User: The target is a bacterial copper-containing nitrite reductase.

Target sequence: MPEGAAIRVADEPQGVALTAKSKADRIVLGAAVYKTNCVACHQPGGVGIPQAFPPLAKSDFLNADKIRAIKIVTGGLQGDVTVNGQDFNGVMPAWSLNDEDIANVLTFIYNSWGNSKDEVTPDEVKTHRVAADKQ

Starting nanobody, numbered sequentially along the chain: QVQLQESGGGLVQAGGSLRLSCAASGSGFRVLYFGWYRQAPGKEREQVAGINSRGRTFYADSVKGRFTISRDNDTVYLQMNSLKPEDTAVYYCAAIVLQPGLPPRPHYYWGQGTQVTVSS

Structure prediction before any mutation:
């Protein structure tokens, strides 16, 4: 498990939702987001599918620019992209996940499979997301 | 929910041809990827060919030049020419499908498989 401490839902009087308190918390919460939203295409281990879905594991494209990653998840991606020397031209749909979930899943991805170990915060997502009403 | 139905398998002599079809059924879904996979007895399932939503194709080295994947809307085909006994396997179609939602949810579906037997 990536730096995984188990995270338990806090039992607060207001029914507080899961909120990451650290990078380690984001990684654990992000793994759940990945399983629900990403794994069918990018596969366990982030390996992708040949010619269809690029790898996320050790991805030169992903690790070069986390702001671009935020824009792709929130706004989608079409057209040619080269990842680790291989070309892909598939479609990644835009995801209307909230800022916390996007921060968590991207932090999980960056801290998995030999990636850069960067963190993405909800504020970074809020700043850089592609607005859904412009699509 | 989406269902995949393969057809077109059977017995053929070496050098012959078969065309497999796989139809995805349901409504309100969008297929991002179709793949053809095969599994011979005692072997792991392997990807034979794939086609993405923009028509980009992939072929395993063992079938390049002999097999052609294509799609027409929600149906995927595998044209298999110059068949060899080594191609004998159960062939499965698979699809990655977006179903409606906020956010949309991708799902990976498999067909039941169709037997291809190539006699020498």
């Amino acid at each position: 498990m990536p730096e995984g401490a188990a995270i338990r839902v806090a039992d607060e009087p207001q029914g507080v939702a899961l909120t990451a308190k650290s990078k380690a918390d984001r990684i654990v919460l992000g793994a759940a987001v990945y399983k629900t939203n990403c794994v069918a295409c990018h596969q366990p281990g982030g390996v992708g599918i040949p010619q269809a879905f690029p790898p996320l594991a050790k991805s030169d494209f992903l690790n070069a620019d986390k702001i671009r990653a935020i824009k792709i998840v929130t706004g989608g991606l079409q057209g040619d992209v080269t990842v680790n020397g291989q070309d892909f031209n598939g479609v990644m749909p835009a995801w209307s996940l909230n800022d916390e979930d996007i921060a968590n899943v991207l932090t999980f991805i960056y801290n998995s499979w030999g990636n850069s170990k960067d963190e993405v915060t909800p504020d970074e997502v809020k700043t850089h997301r592609v607005a859904a009403d412009k699509q | 929910q989406v269902q995949l139905q393969e057809s077109g398998g059977g017995l053929v002599q070496a050098g012959g041809s078969l065309r497999l079809s796989c139809a995805a059924s349901g409504s309100g879904f969008r297929v991002l990827y179709f793949g053809w996979y095969r599994q011979a007895p005692g072997k792991e399932r392997e990807q034979v060919a794939g086609i993405n939503s923009r028509g980009r194709t992939f072929y395993a080295d063992s079938v390049k030049g002999r097999f052609t994947i294509s799609r027409d809307n929600d149906t995927v085909y595998l044209q298999m020419n110059s068949l060899k006994p080594e191609d004998t396997a159960v062939y499965y179609c698979a699809a990655i499908v977006l179903q409606p939602g906020l956010p949309p949810r991708p799902h990976y579906y498999w067909g039941q498989g169709t037997q291809v037997t190539v006699s020498s």

Reply: All structures and outcomes here are computed predictions, not experimental measurements.

User: What happens with leucine in place of the binder's Phe58?

Reply: Phe58, in CDR2, rests against target Pro50 and Gln51. The variant ranks worse, so the starting design remains the parent sequence. Leucine keeps the Gln51 contact but loses Pro50, suggesting that a flat ring covers this loop better than a branched chain.

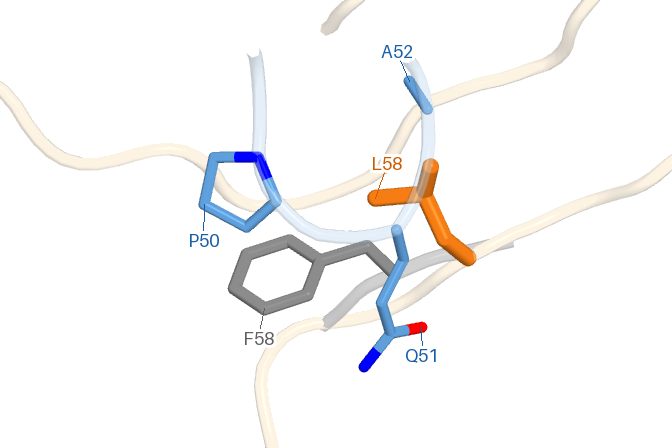
Leucine (orange) in place of binder Phe58 (gray), with target Pro50, Gln51 and Ala52 (blue). These views use one predicted model apiece and draw its polar contacts as dashes; only those that persist from model to model count as bonds in the text.

User: How about glutamine in place of binder Asn52 and methionine in place of Ile96?

Reply: Asn52, in CDR2, hydrogen-bonds to target Asn89 and the Gln51 backbone and touches Ala52. Ile96, in CDR3, lies against target Cys41 and Phe53. Predicted affinity is far lower, and the pair is dropped. No reliable pose emerges. The longer side chains may fit poorly, but neither can be singled out.

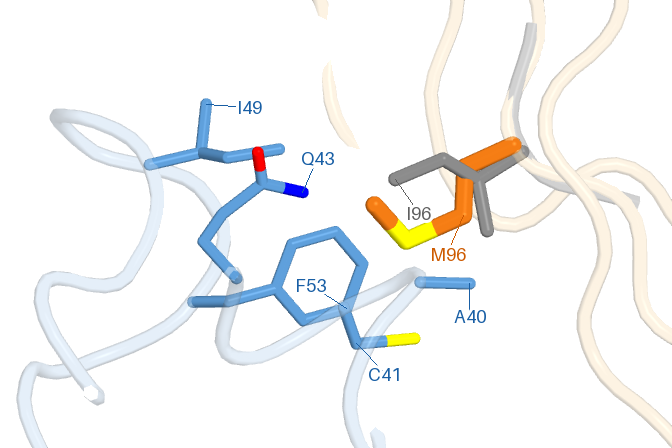
Methionine in place of binder Ile96, overlaid on the parent pose near target Cys41 and Phe53.

User: And tyrosine in place of binder Phe58?

Reply: This again changes the ring on target Pro50 and Gln51. The variant ranks better and becomes the parent sequence. Tyrosine keeps both contacts. Its hydroxyl may suit a partly exposed site, though no new hydrogen bond explains the gain.

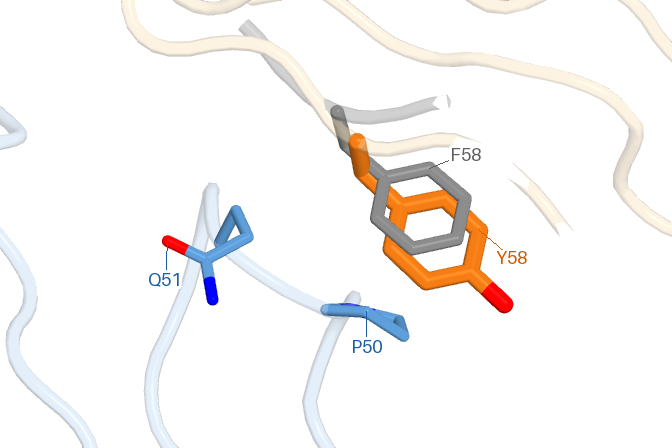
Tyrosine in place of binder Phe58, beside target Pro50 and Gln51.

User: What about glutamate in place of binder Arg30 and lysine in place of Tyr33?

Reply: Both are in CDR1. Arg30 has no consistent contact, while Tyr33 sits on target Ile49, Ala52 and Phe53. This is expected to be a far weaker binder and is set aside. Lysine turns to target Gln51 and hydrogen-bonds to the Pro50 backbone. Binder Arg56 gains a salt bridge with target Asp87, but other CDR2 contacts disappear. A charge probably suits the hydrophobic patch poorly, although the mutations are not separated.

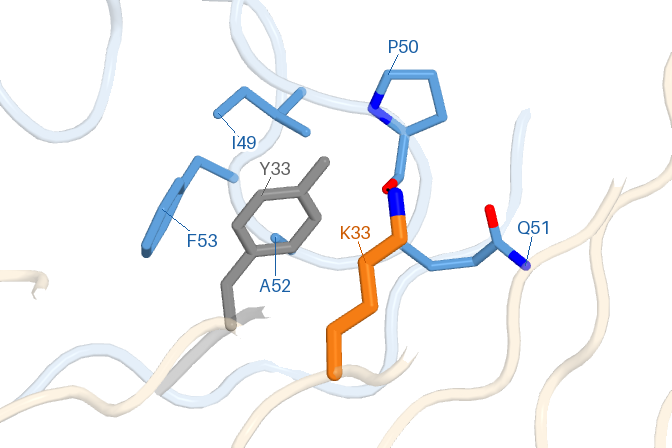
Lysine in place of binder Tyr33, with target Ile49 through Phe53.

User: What does phenylalanine in place of binder Tyr33 do?

Reply: It removes only the hydroxyl from the ring on target Ile49, Ala52 and Phe53. Predicted affinity is about the same, and the parent sequence stays. The contacts persist, so the hydroxyl seems dispensable.

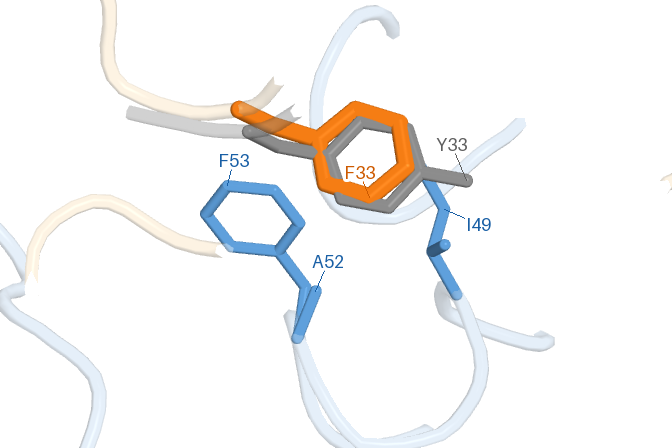
Phenylalanine in place of binder Tyr33, beside target Ile49, Ala52 and Phe53.

User: The next round puts glutamate in place of binder Leu102 and methionine in place of Tyr108. How does it fare?

Reply: In CDR3, Leu102 grazes target Ser96, and Tyr108 leans on target Ala40. Predicted affinity is higher, and both mutations join the parent sequence. Glutamate still only grazes Ser96, methionine brushes target Ala40 and Gln43, and binder Arg54 loses its hydrogen bond to the target's Asn89 backbone. These contacts do not explain the gain.

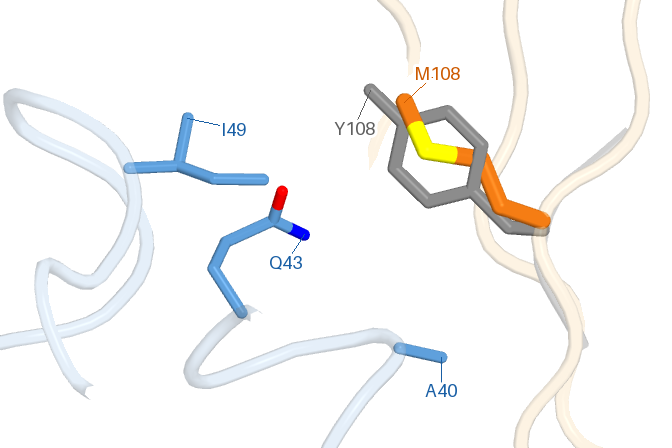
Methionine in place of binder Tyr108, near target Ala40, Gln43 and Ile49.

User: What about glutamate in place of binder Tyr33 and lysine in place of Pro104?

Reply: Tyr33 covers the hydrophobic patch, while Pro104, in CDR3, lightly meets target Asn37, Ala94 and Trp95. The pair ranks far worse and is discarded. The binder docks differently, with glutamate hydrogen-bonding to the target's Val91 backbone and lysine against target Gln135. Losing the ring may unseat the original pose, though either mutation could contribute.

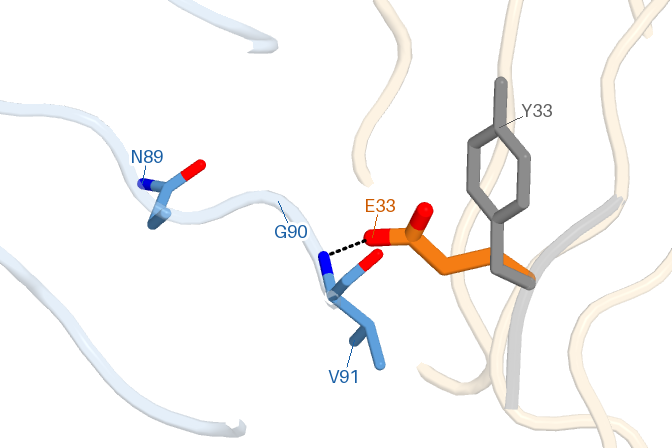
Glutamate in place of binder Tyr33, with the parent overlaid on the variant's pose near target Asn89, Gly90 and Val91.

User: And arginine in place of binder Tyr33, with isoleucine in place of Tyr58?

Reply: Tyr33 meets target Ile49, Ala52 and Phe53, and Tyr58 meets target Pro50 and Gln51. A much weaker binder is expected, so the parent sequence stands. The variant cannot be placed with confidence, plausibly because both rings holding this loop are gone.

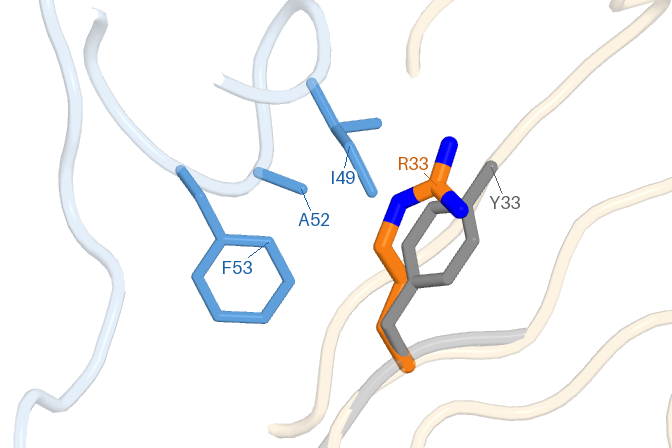
Arginine in place of binder Tyr33, overlaid on the parent pose near target Ile49, Ala52 and Phe53.

User: What follows from serine in place of binder Arg54 and arginine in place of Ile96?

Reply: Arg54, in CDR2, touches target Asn89, and Ile96 now nestles against target Ala40, Cys41 and Phe53. Predicted affinity is much lower, and neither mutation is kept. The pose is uncertain. Burying a long, charged chain among nonpolar residues is probably costly, and the serine may add to the loss.

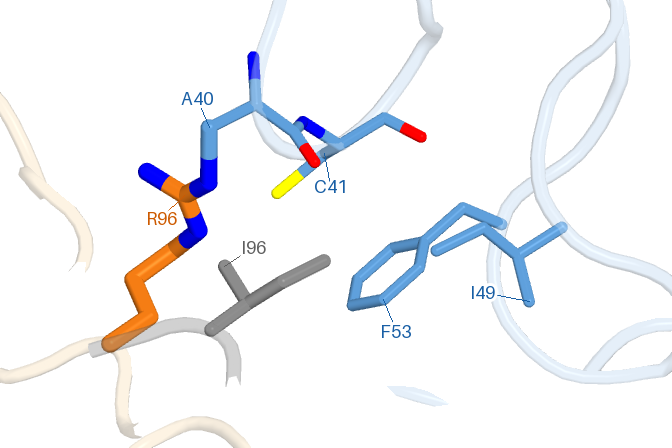
Arginine in place of binder Ile96, with target Ala40, Cys41 and Phe53.

User: How about leucine in place of binder Tyr58 and arginine in place of Leu98?

Reply: Tyr58 lies on target Pro50 and Gln51, while Leu98, in CDR3, just reaches target Pro93. This ranks far worse and is not carried forward. Both new residues contact those same partners, so lost contacts are not the explanation. The missing ring, a charge beside nonpolar Pro93, or both may be responsible.

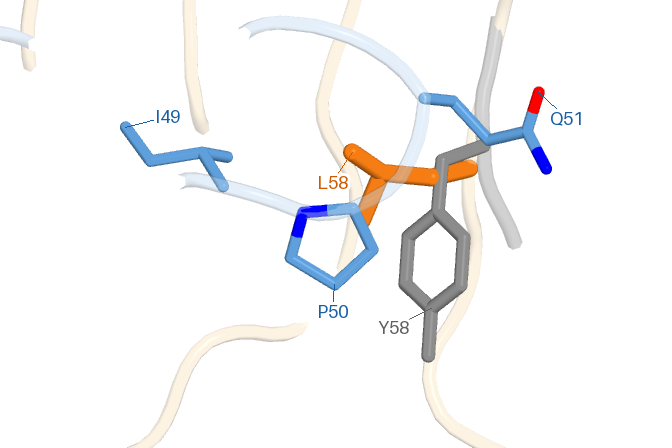
Leucine in place of binder Tyr58, beside target Ile49, Pro50 and Gln51.

User: What about glycine in place of binder Arg54?

Reply: Arg54 rests on target Asn89. Predicted affinity is lower, so arginine stays. Glycine hardly reaches Asn89, and binder Arg56 loses its hydrogen bond to target Gln51. Removing the side chain may both reduce packing and loosen CDR2.

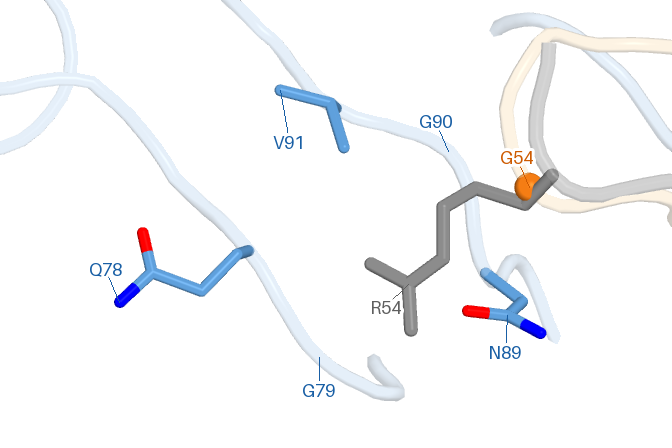
Glycine in place of binder Arg54, near target Asn89, Gly90 and Val91.

User: And isoleucine in place of binder Arg30, with asparagine in place of Pro104?

Reply: Arg30 has no stable partner, and Pro104 skims target Asn37, Ala94 and Trp95. The variant ranks about the same, leaving the parent sequence unchanged. Asparagine hydrogen-bonds with target Asn37, Ala94 and Ser96 and lies against Trp95, while binder Pro103 loses its contact with that tryptophan. The new bonds may merely repay the cost of displacing water and losing packing.

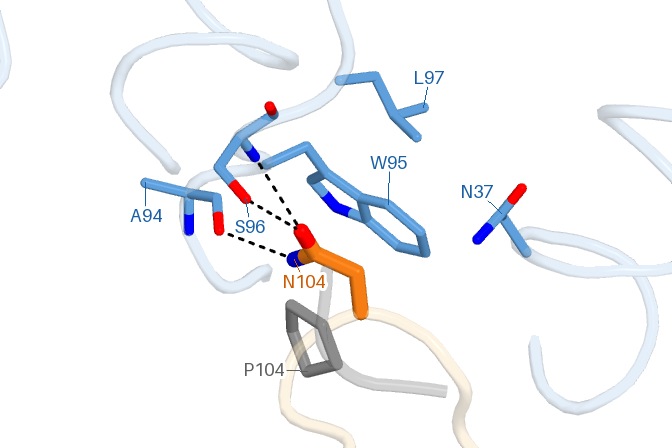
Asparagine in place of binder Pro104, with target Asn37, Ala94, Trp95 and Ser96.

User: What happens with lysine in place of both binder Arg56 and Tyr58?

Reply: Arg56, in CDR2, hydrogen-bonds to target Gln51 and the Asp87 backbone and touches Asn89. Tyr58 covers target Pro50 and Gln51. The result is expected to be a far weaker binder and is dropped. The lysines reach the same partners, so the contacts reveal little. Flexible chains may substitute poorly for the flat surfaces of a ring and a guanidinium group.

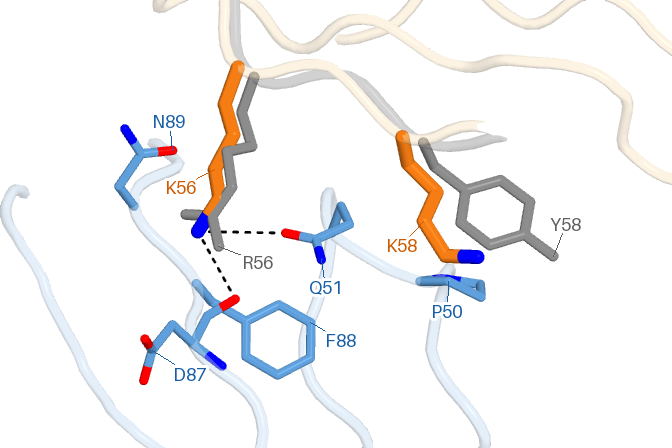
Lysines in place of binder Arg56 and Tyr58, near target Pro50, Gln51, Asp87 and Asn89.

User: How does isoleucine in place of binder Tyr33 fare with valine in place of Tyr58?

Reply: The two tyrosines contact the target loop from Ile49 to Phe53. Predicted affinity is far lower, and both are retained. No dependable pose is found. Hydrophobicity alone seems insufficient at one or both positions, perhaps because these branched chains lack a ring's reach.

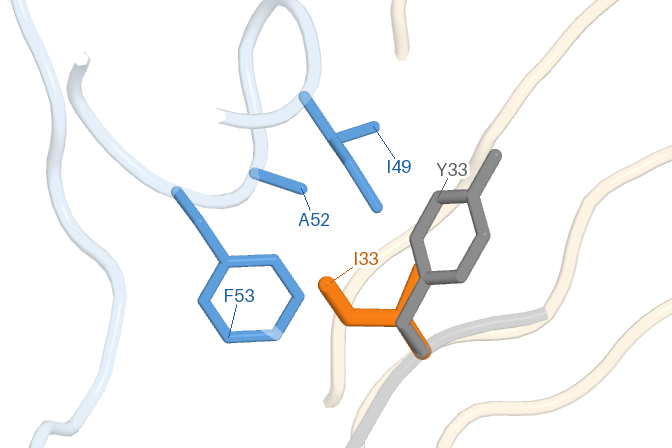
Isoleucine in place of binder Tyr33, overlaid on the parent pose near target Ile49, Ala52 and Phe53.

User: What about glutamine in place of binder Tyr33 and alanine in place of Ser53?

Reply: Tyr33 occupies the target's hydrophobic patch, while binder Ser53, in CDR2, makes no lasting contact. The pair ranks much worse and is rejected. Its placement is unresolved. Trading the ring for a polar amide is the likelier cause, though this round does not isolate it.

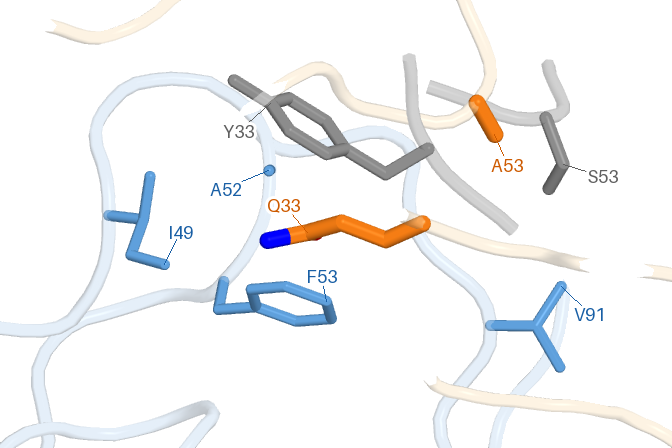
Glutamine and alanine in place of binder Tyr33 and Ser53, with target Ile49, Ala52, Phe53 and Val91.

User: And glycine in place of binder Tyr33, alone?

Reply: That removes the side chain lying on target Ile49, Ala52 and Phe53. A far weaker binder is predicted, and the parent sequence holds. Glycine makes no consistent contact, and binder Arg56 loses its bond to the target's Asp87 backbone. Binder Ile96 picks up target Ile49, but apparently cannot make up for the ring.

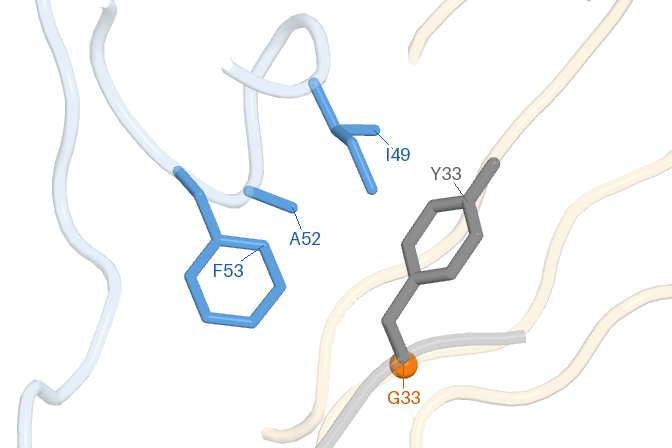
Glycine in place of binder Tyr33, beside target Ile49, Ala52 and Phe53.

User: What about phenylalanine in place of binder Tyr33, with alanine in place of Pro106?

Reply: Tyr33 covers the same patch, and Pro106, in CDR3, touches target Ala40, Cys41 and Trp95. This is expected to be a stronger binder and becomes the parent sequence. Phenylalanine keeps the patch contacts, alanine keeps only Trp95, and binder Arg54 regains its bond to the target's Asn89 backbone. Phenylalanine alone makes little difference in an earlier parent sequence, so alanine may help by relaxing CDR3, but it is never tested alone.

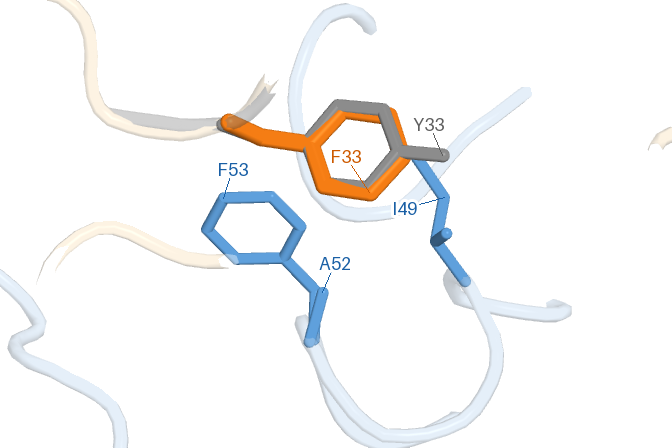
Phenylalanine in place of binder Tyr33, with target Ile49, Ala52 and Phe53.

User: And phenylalanine in place of binder Arg30?

Reply: Arg30 still has no regular target partner. Predicted affinity is essentially unchanged, and the mutation is not kept. Phenylalanine finds no steady partner either, suggesting that this position lies outside the interface.

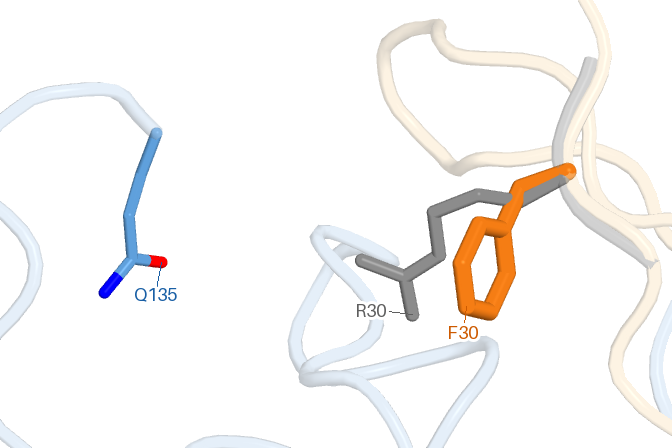
Phenylalanine in place of binder Arg30, with target Gln135.

User: Which design ranks best overall, and what does this target want from a binder?

Reply: The best carries phenylalanine in place of Tyr33, tyrosine in place of Phe58, glutamate in place of Leu102, alanine in place of Pro106 and methionine in place of Tyr108. It ranks far better than the start, and its interface is confidently predicted.

Final sequence: QVQLQESGGGLVQAGGSLRLSCAASGSGFRVLFFGWYRQAPGKEREQVAGINSRGRTYYADSVKGRFTISRDNDTVYLQMNSLKPEDTAVYYCAAIVLQPGEPPRAHMYWGQGTQVTVSS

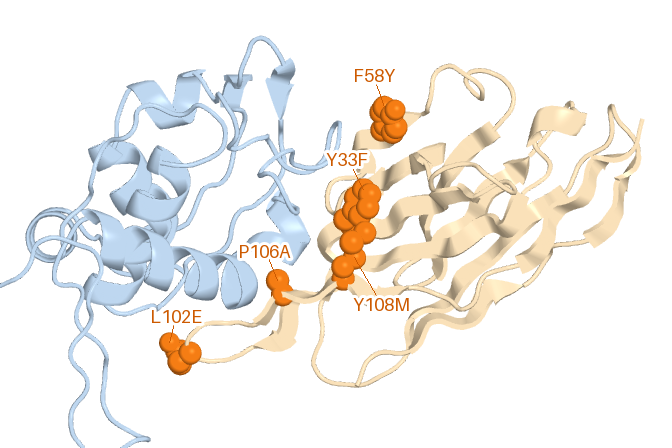
The final complex, with the target pale blue, the binder pale orange and side chains that differ from the start as orange spheres.

The predictions favor two aromatic binder residues: phenylalanine or tyrosine at position 33, against target Ile49, Ala52 and Phe53, and preferably tyrosine at 58, against target Pro50 and Gln51. They also favor keeping binder Arg54 on target Asn89. Binder Asn52 and Arg56 supply hydrogen bonds around target Gln51, Asp87 and Asn89, while nonpolar binder Ile96 and Leu98 cover target Ala40, Cys41, Phe53, Pro93 and Trp95. The case for keeping these four rests on paired mutations.

Farther along CDR3 there is more freedom. In the best design, binder Pro103, Pro104 and Ala106 lie against target Trp95, and binder Glu102 hydrogen-bonds to target Ser96. The predictions argue against losing either aromatic ring or putting glycine at binder position 54, and probably against charges at 33, 96 or 98. They do not necessarily reward extra hydrogen bonds.